Substitutions in a nanobody directed at a sigma factor domain protein

The target was an RNA polymerase sigma factor 70 region 4 type 2 domain-containing protein from Actinomycetota, possibly represented here by just one domain. The binder was a 122-residue nanobody.

Target sequence: MSPEEFTATYRQLLPQITKYLARRVSPSDVEEIASRIFEIAWLKRTQAPKGFELPWLYRIAGYVVANHRRSENTKASFLLGFRPIDSSPSAEEIAISDLALSEAWAKLTPAERLVISLSAFEGLDNPSAAITLEISTNAFALRLSKAKAKLRKLLS

Starting nanobody: QVQLVESGGGMVQPGGSLRLSCAASGFISNDDVSSWVRRAPGKGPEWVSTIISFLERTYYADSVKGRFTISRDNAKNTLYLQMNSLKPEDTALYYCARSSFGSILRGGPGHWGQGTQVTVSS

Here is the predicted structure of the unmutated complex.
Amino acid sequence: MSPEEFTATYRQLLPQITKYLARRVSPSDVEEIASRIFEIAWLKRTQAPKGFELPWLYRIAGYVVANHRRSENTKASFLLGFRPIDSSPSAEEIAISDLALSEAWAKLTPAERLVISLSAFEGLDNPSAAITLEISTNAFALRLSKAKAKLRKLLS
Amino acid sequence: QVQLVESGGGMVQPGGSLRLSCAASGFISNDDVSSWVRRAPGKGPEWVSTIISFLERTYYADSVKGRFTISRDNAKNTLYLQMNSLKPEDTALYYCARSSFGSILRGGPGHWGQGTQVTVSS
Repeated sequence: MSPEEFTATYRQLLPQITKYLARRVSPSDVEEIASRIFEIAWLKRTQAPKGFELPWLYRIAGYVVANHRRSENTKASFLLGFRPIDSSPSAEEIAISDLALSEAWAKLTPAERLVISLSAFEGLDNPSAAITLEISTNAFALRLSKAKAKLRKLLS
Repeated sequence: QVQLVESGGGMVQPGGSLRLSCAASGFISNDDVSSWVRRAPGKGPEWVSTIISFLERTYYADSVKGRFTISRDNAKNTLYLQMNSLKPEDTALYYCARSSFGSILRGGPGHWGQGTQVTVSS
């Protein structure tokens, strides 16, 4: 794969990587971490599963974000920037509110939040998300099912 | 960018039925969270119903359970509220509200339509 072929294939994925990072790291770090992800992808480009470049990039991103958090001694989470909705109906008048969703989400483990995030936020199907997490498709499906069931129970 | 247009409101006698629609333009994500909220004259907003896409679950306020049904048509990008056995106390301006689970977790504002009036009177 030439540098030109790599750039053509992977430049189209930059917006998705940027969205992924915006949910997990400080806005000021997004560009730097994205550059690091694509540098690693270039170095390891012969390992990329054909047709699964995006979930493979998300795998690299997971390692880079985890290493960034240890290096920065920074705790990043899926709850970045949460606030109550100012103009929303009161919590007493809503059985399902933005606050109720956020509280239920916070009660999940990091692993449970990760499997739901890959499915719901990043929009990966089970085979693609399994590539990201380096587990079998059946294992991902089971973990996703259990995490969704727990979230449903917390919202009931 | 999402734009929401409600329709289907009107005047109906007690015991009647109406079906509200909320057509959305733009992209609808897998983590969509959509709601109906109503505001009666002189009162604050009251939550009516919510559908959470990735959980495949619907939720209802006690005041409407058994009479109202929320649904989605993904092909038409449209949210519905079927309202049966309507009562005078259901008289309100009905808004559809749309957000995503990811936006909610970040504290982002939801999107609201303009509302469609429902009036139940004999």

The site was mostly helical, with hydrophobic target residues such as L101, W105, I116, F121 and L151 alongside the basic R23, K148 and R152. Numbering runs sequentially along each chain, not by an antibody scheme, and residues belong to the nanobody unless marked as the target's. Nothing was measured in a laboratory: the structures were predicted, and each effect was judged from the computed interface.

1. The first variant made R106L in CDR3, where the arginine lay near the like-charged target R23. The modelled interface was essentially unchanged. Leucine rested against target R23, suggesting that the charge repulsion had cost little. The starting nanobody remained the working design.

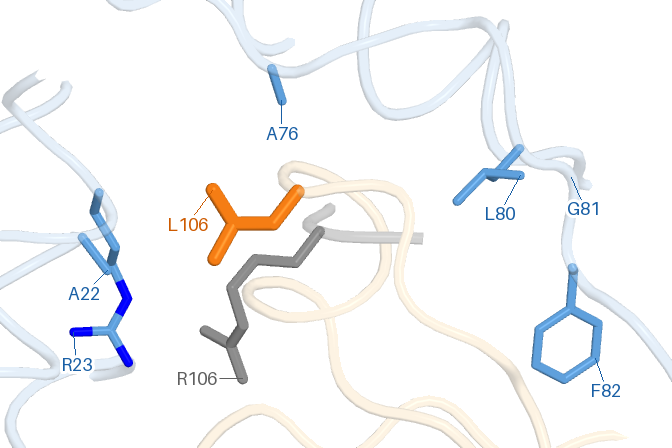
R106L is shown near target R23 and F82, with the old side chain gray, the new one orange and target residues blue. Here and below, any dashes link polar atoms that lie close in one sampled model; the text follows the consensus of the predictions, so the two can differ.

2. F54Y in CDR2 was paired with I104L in CDR3. F54 had touched target I116, A120 and L151, with a backbone hydrogen bond to target K148, while I104 touched target D98 and L101. The pair was computed to be favorable and entered the working design. Y54 kept the backbone bond, traded target L151 for packing on S119 and K148, and hydrogen-bonded to S119; L104 retained only target L101. The nanobody shifted, loosening D31 but bringing W47 onto target D98, and T50 and Y59 onto target L99. This new seating may explain the gain, which cannot be assigned to either substitution alone.

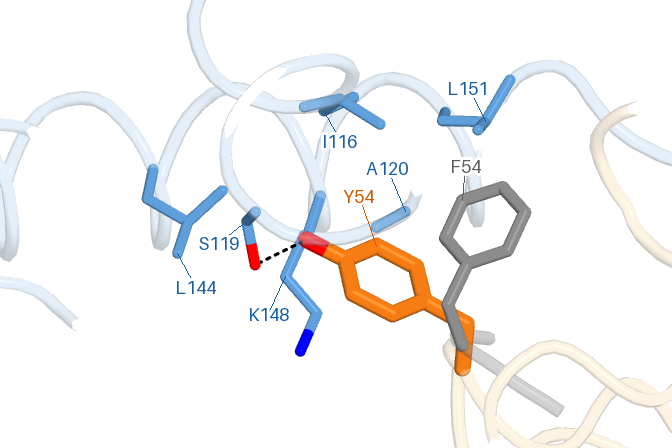
F54Y is shown among target I116, S119, A120, K148 and L151.

3. S29Y in CDR1 and S100E in CDR3 replaced serines that had no consistent target contact. The modelled interface deteriorated. Y29 remained unengaged, while E100 formed a salt bridge with target K19. N30 and D31 gained contacts, but W47 left target D98. These mixed changes do not clearly explain the decline.

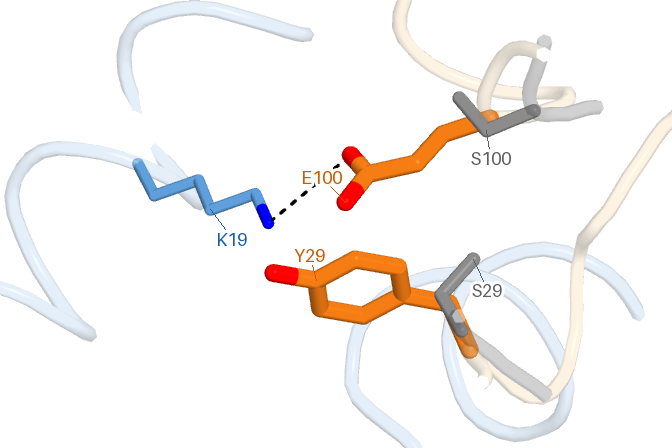
S100E and S29Y are shown with target K19.

4. D31Y and S35V altered CDR1, where D31 grazed target A120 and S35 lay against target I96. The result was computed to be strongly unfavorable. No reliable binding arrangement was predicted, so crowding by either larger side chain is only a conjecture.

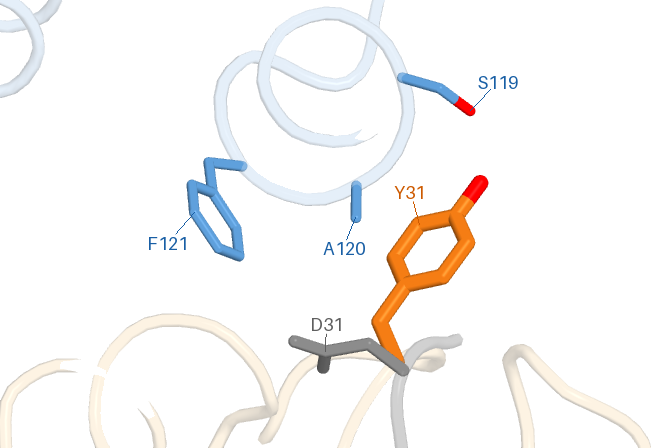
D31Y is shown beside target S119, A120 and F121.

5. L55Q in CDR2 was combined with R106H. L55 had packed against target L151 and R152, with a backbone hydrogen bond to the latter, and R106 now touched target R23 and F82. The modelled interface deteriorated sharply, leaving the nanobody's placement uncertain. Polar glutamine may suit the leucine's nonpolar contacts poorly, although histidine could also have contributed.

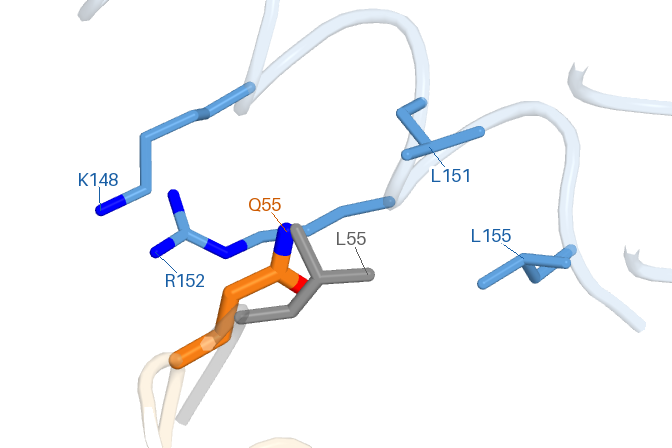
L55Q is overlaid on the earlier design's pose, near target L151 and R152.

6. Y54F removed the hydroxyl bonded to target S119, while G110R replaced a CDR3 glycine that brushed target E93. Together they were computed to be unfavorable. F54 returned to target L151 and R110 made a salt bridge with target D98, but the nanobody moved, separating W47 from target D98, and T50 and Y59 from target L99. The lost packing probably outweighed the new contacts.

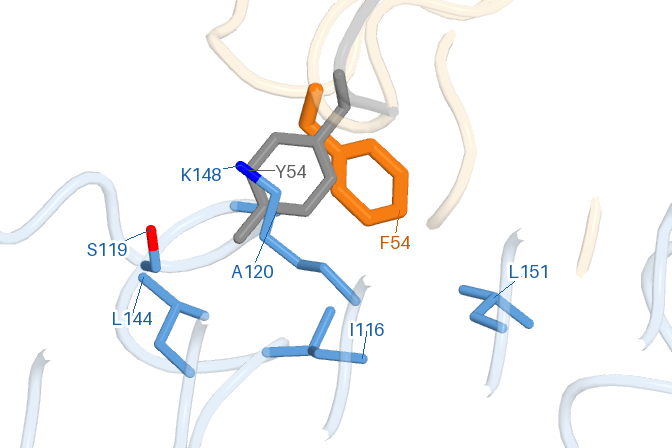
Y54F is shown with target I116, S119, A120 and L151.

7. T50Y and L55E changed two CDR2 residues, the first touching target L99 and the second target L151 and R152. The computed effect was highly unfavorable, and no dependable pose emerged. Glutamate might have paired with target R152, but lost hydrophobic packing or excess bulk at position 50 may have mattered more.

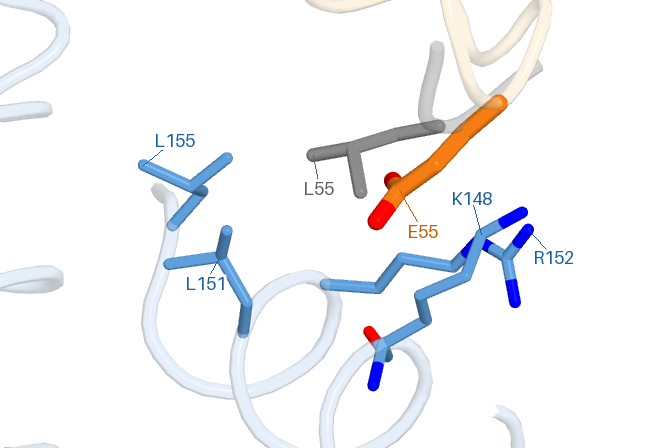
L55E is superimposed on the earlier design's pose, beside target K148, L151 and R152.

8. R57Y replaced a CDR2 arginine lying against the like-charged target R152, and P109K replaced a CDR3 proline that skimmed target E93. The modelled interface held about level, and neither was retained. Y57 touched target R152, L155 and S156, and K109 packed against target E93. These gains were perhaps offset by the loss of W47 and T50 contacts and of Y54's backbone bond to target K148.

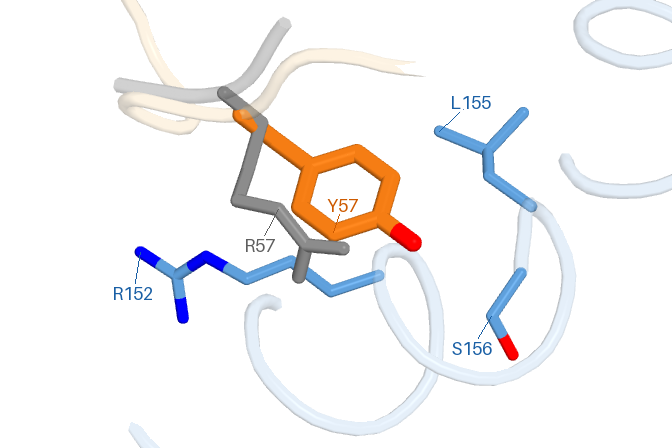
R57Y is shown with target R152, L155 and S156.

9. D31T and P109L replaced residues in marginal contact with target A120 and E93, respectively. This variant was computed to be unfavorable. Both new side chains engaged those partners more fully, but Y54 lost its backbone bond to target K148. Extra peripheral packing may have disturbed a more useful interaction.

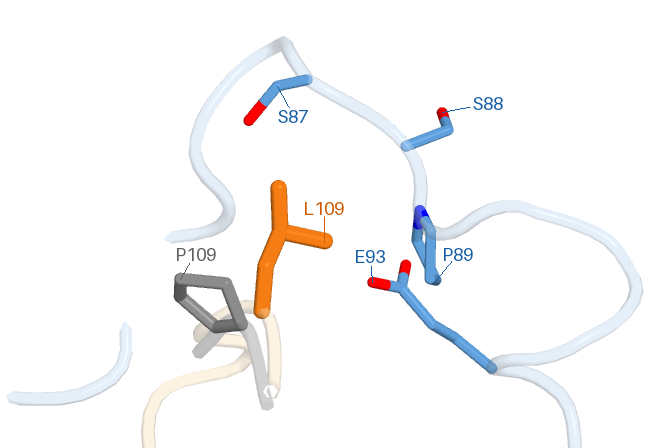
P109L is shown near target P89 and E93.

10. D31N accompanied Y54V. D31 had only grazed target A120, whereas Y54 sat among target I116, S119, A120 and K148. A large deterioration of the modelled interface followed, with no trustworthy placement. Losing the ring seems the likelier cause, although this pair did not isolate it.

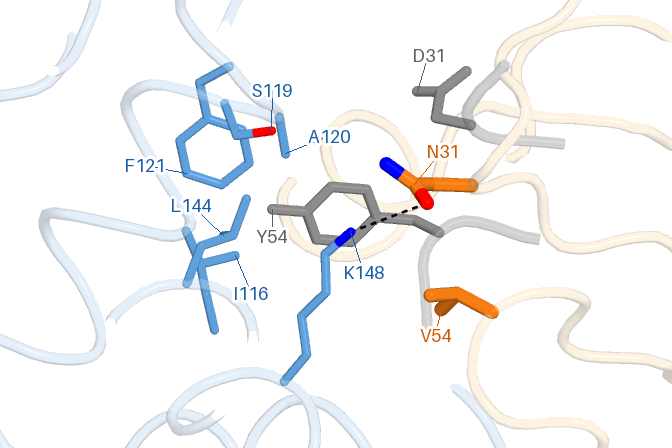
Y54V and D31N are shown with target I116, S119, A120 and F121.

11. Y54N removed the same ring from target I116 and its neighbors, while R106I replaced the arginine touching target R23 and F82. The combination was computed to be very unfavorable. The pose was too uncertain to assign contacts, but small, polar asparagine would plausibly be a poor substitute for an aromatic surface.

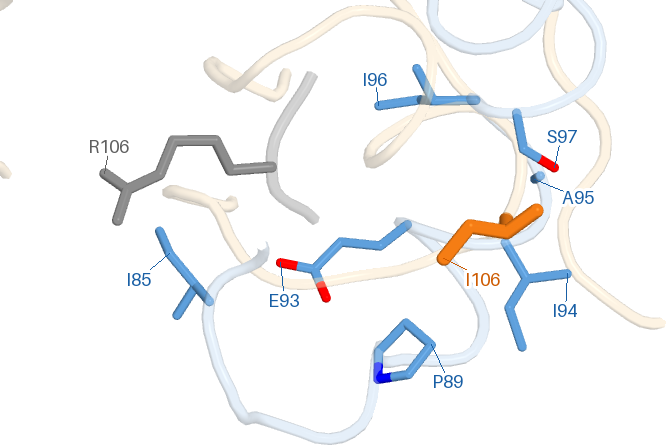
R106I is overlaid on the earlier design's pose, with target P89, E93 and I96.

12. G102E added a side chain to CDR3 where glycine had lightly touched target F121. The modelled interface improved, and E102 joined the working design. It packed against target R23 and F121 and formed a salt bridge with that arginine, although W47 lost contact with target A95. Complementary charge together with added packing probably accounted for the gain.

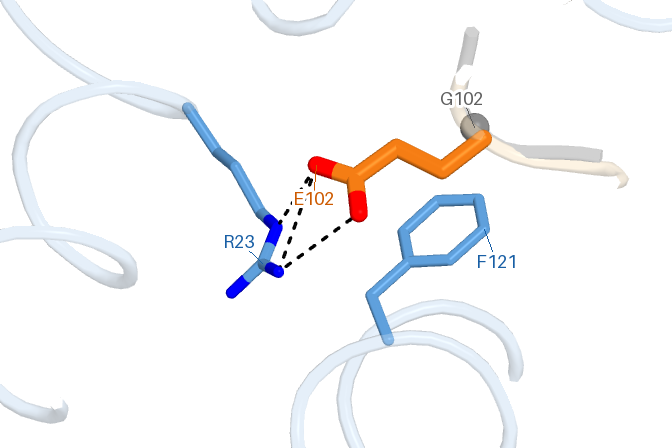
G102E is shown with target R23 and F121.

13. Y54V was next made alone, replacing the tyrosine held among target I116, S119, A120 and K148. It was computed to be strongly unfavorable. Valine kept the backbone bond but packed only against target A120, and the pose shifted, putting R106 near the positive charge of target R23. The short, branched side chain apparently could not fill the ring's space.

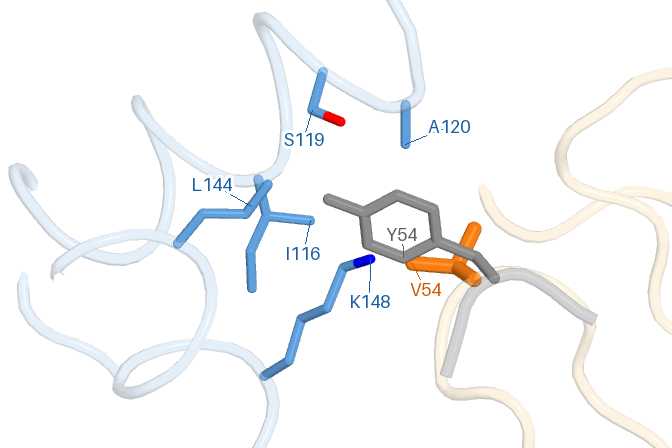
Y54V is shown among target I116, S119, A120 and K148.

14. Y54F, also made alone, deleted the hydroxyl that bonded to target S119. The computed effect was roughly neutral, and Y54 stayed. Phenylalanine touched target I116, A120 and L151 and preserved the backbone bond, while D31 settled against target A120 and F121. The ring therefore seemed to matter much more than its hydroxyl.

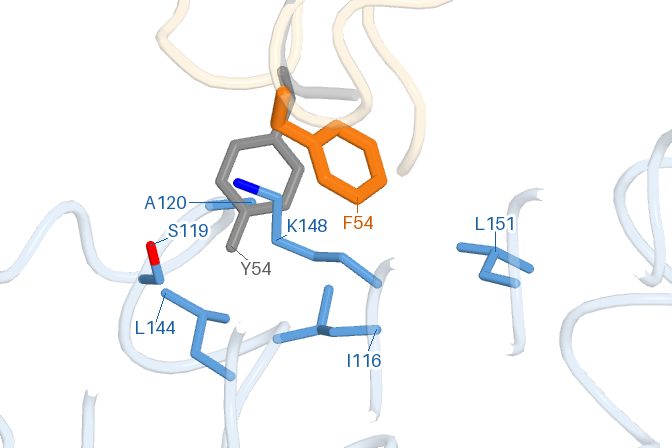
Y54F is shown beside target I116, S119, K148 and L151.

15. S35R and L105P replaced a serine touching target I96 and a CDR3 leucine touching target L101, W105 and F121. The modelled interface deteriorated severely. In a shifted pose, R35 formed a salt bridge with target D98, while P105 touched only target F82. Lost hydrophobic packing, proline's backbone constraint or arginine's bulk could each have contributed.

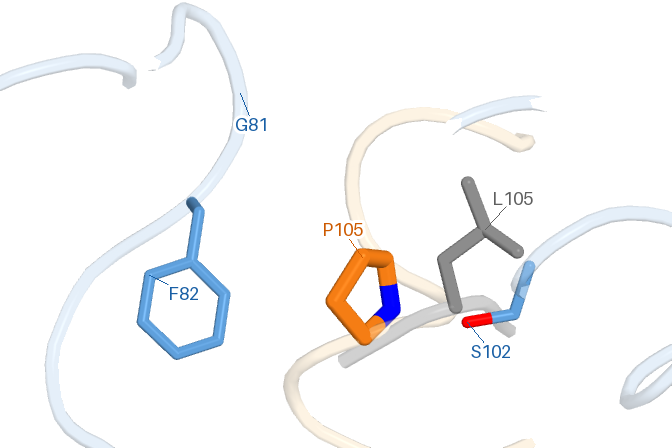
L105P is shown near target G81, F82 and S102, with the old binder laid onto the new pose.

16. Y54L was paired with P109A, changing the ring beside target I116, S119, A120 and K148 and the proline near target E93. The outcome was computed to be unfavorable. L54 touched only target I116 and K148, with neither hydrogen bond, and A109 grazed target R83. Leucine may have filled the site less completely, though losing proline could also have mattered.

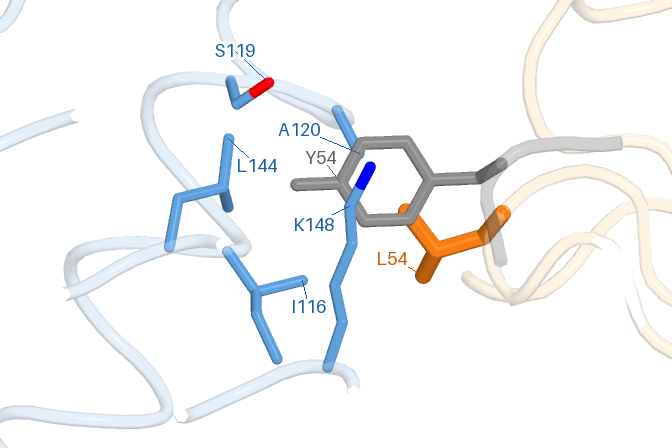
Y54L is shown with target I116, A120 and K148.

17. Y54F and P109G removed the hydroxyl bonded to target S119 and the proline that brushed target E93. The modelled interface deteriorated. F54 made the same contacts as in variant 14, but G109 had no stable partner and the nanobody shifted. Because Y54F alone was neutral, the comparison implicated P109G, perhaps through greater CDR3 flexibility.

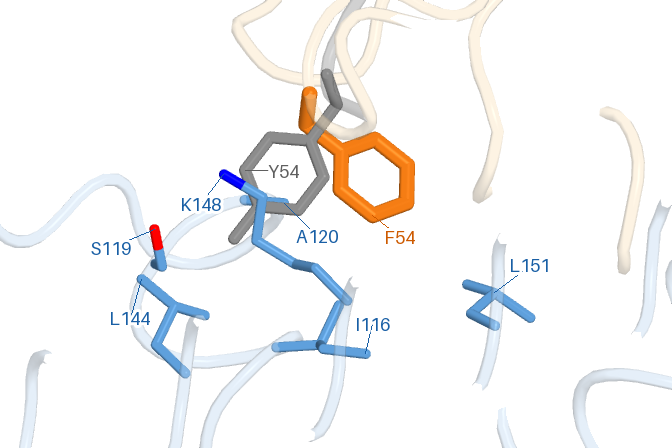
Y54F is shown among target I116, S119, A120 and L151.

18. L104Y and G110Q replaced a leucine resting on target L101 and a glycine just reaching target E93. The pair was computed to be favorable and was carried forward. Y104 spanned target I96 and L101, whereas Q110 made no persistent contact. I52 gained target L101 and P109 gained target I96, although F101 left target L151. The broader aromatic surface offers a plausible explanation, but neither substitution was tested separately.

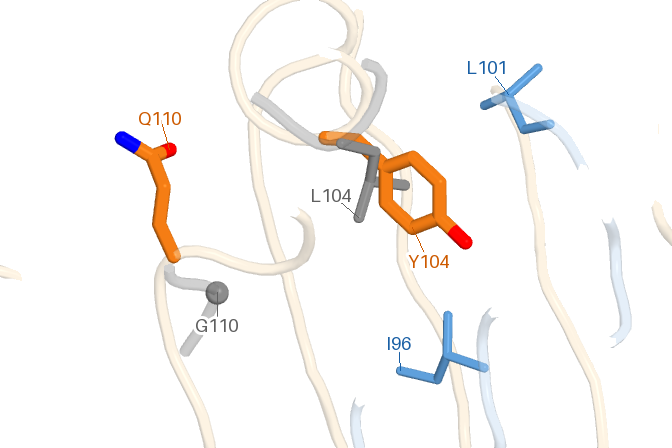
L104Y and G110Q are shown with target I96 and L101.

Variant 18 was the best design overall, with a modelled interface that was confidently predicted and greatly improved over the start. Its net substitutions were F54Y, G102E, I104Y and G110Q.

Final nanobody: QVQLVESGGGMVQPGGSLRLSCAASGFISNDDVSSWVRRAPGKGPEWVSTIISYLERTYYADSVKGRFTISRDNAKNTLYLQMNSLKPEDTALYYCARSSFESYLRGGPQHWGQGTQVTVSS

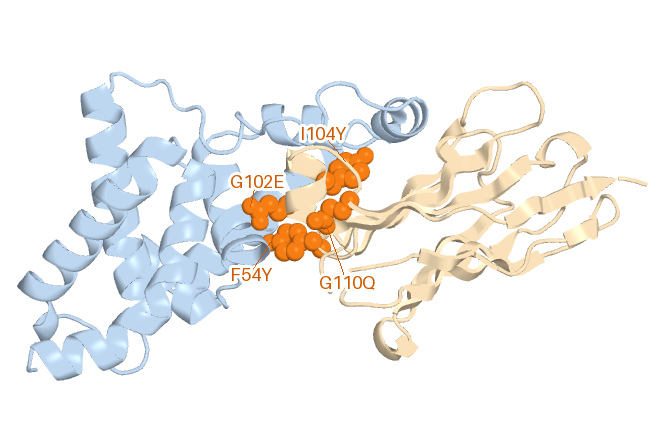
The final complex is shown with the target pale blue, the binder pale orange and side chains that differ from the start as orange spheres.

For this target, the predictions favor an aromatic residue at position 54, either tyrosine or phenylalanine, against target I116 and A120, and glutamate at 102 to pair with target R23. Evidence from paired substitutions, which is less direct, supports leucine at 55 against target L151 and R152, leucine at 105 against target L101 and W105, tyrosine at 104 across target I96 and L101, and proline at 109. In the final model, F101 also covered the hydrophobic patch around target W105 and F121, framework residues V37, W47 and W112 packed against target I96, and R39 and Y95 engaged target E92.

The predictions argue against valine at 54 and, less certainly, against other nonaromatic residues there, polar residues at 55, proline at 105, glycine at 109 and larger side chains at 35 or 50. A new salt bridge was not sufficient in itself: it accompanied a computed gain only where the main hydrophobic contacts stayed in place.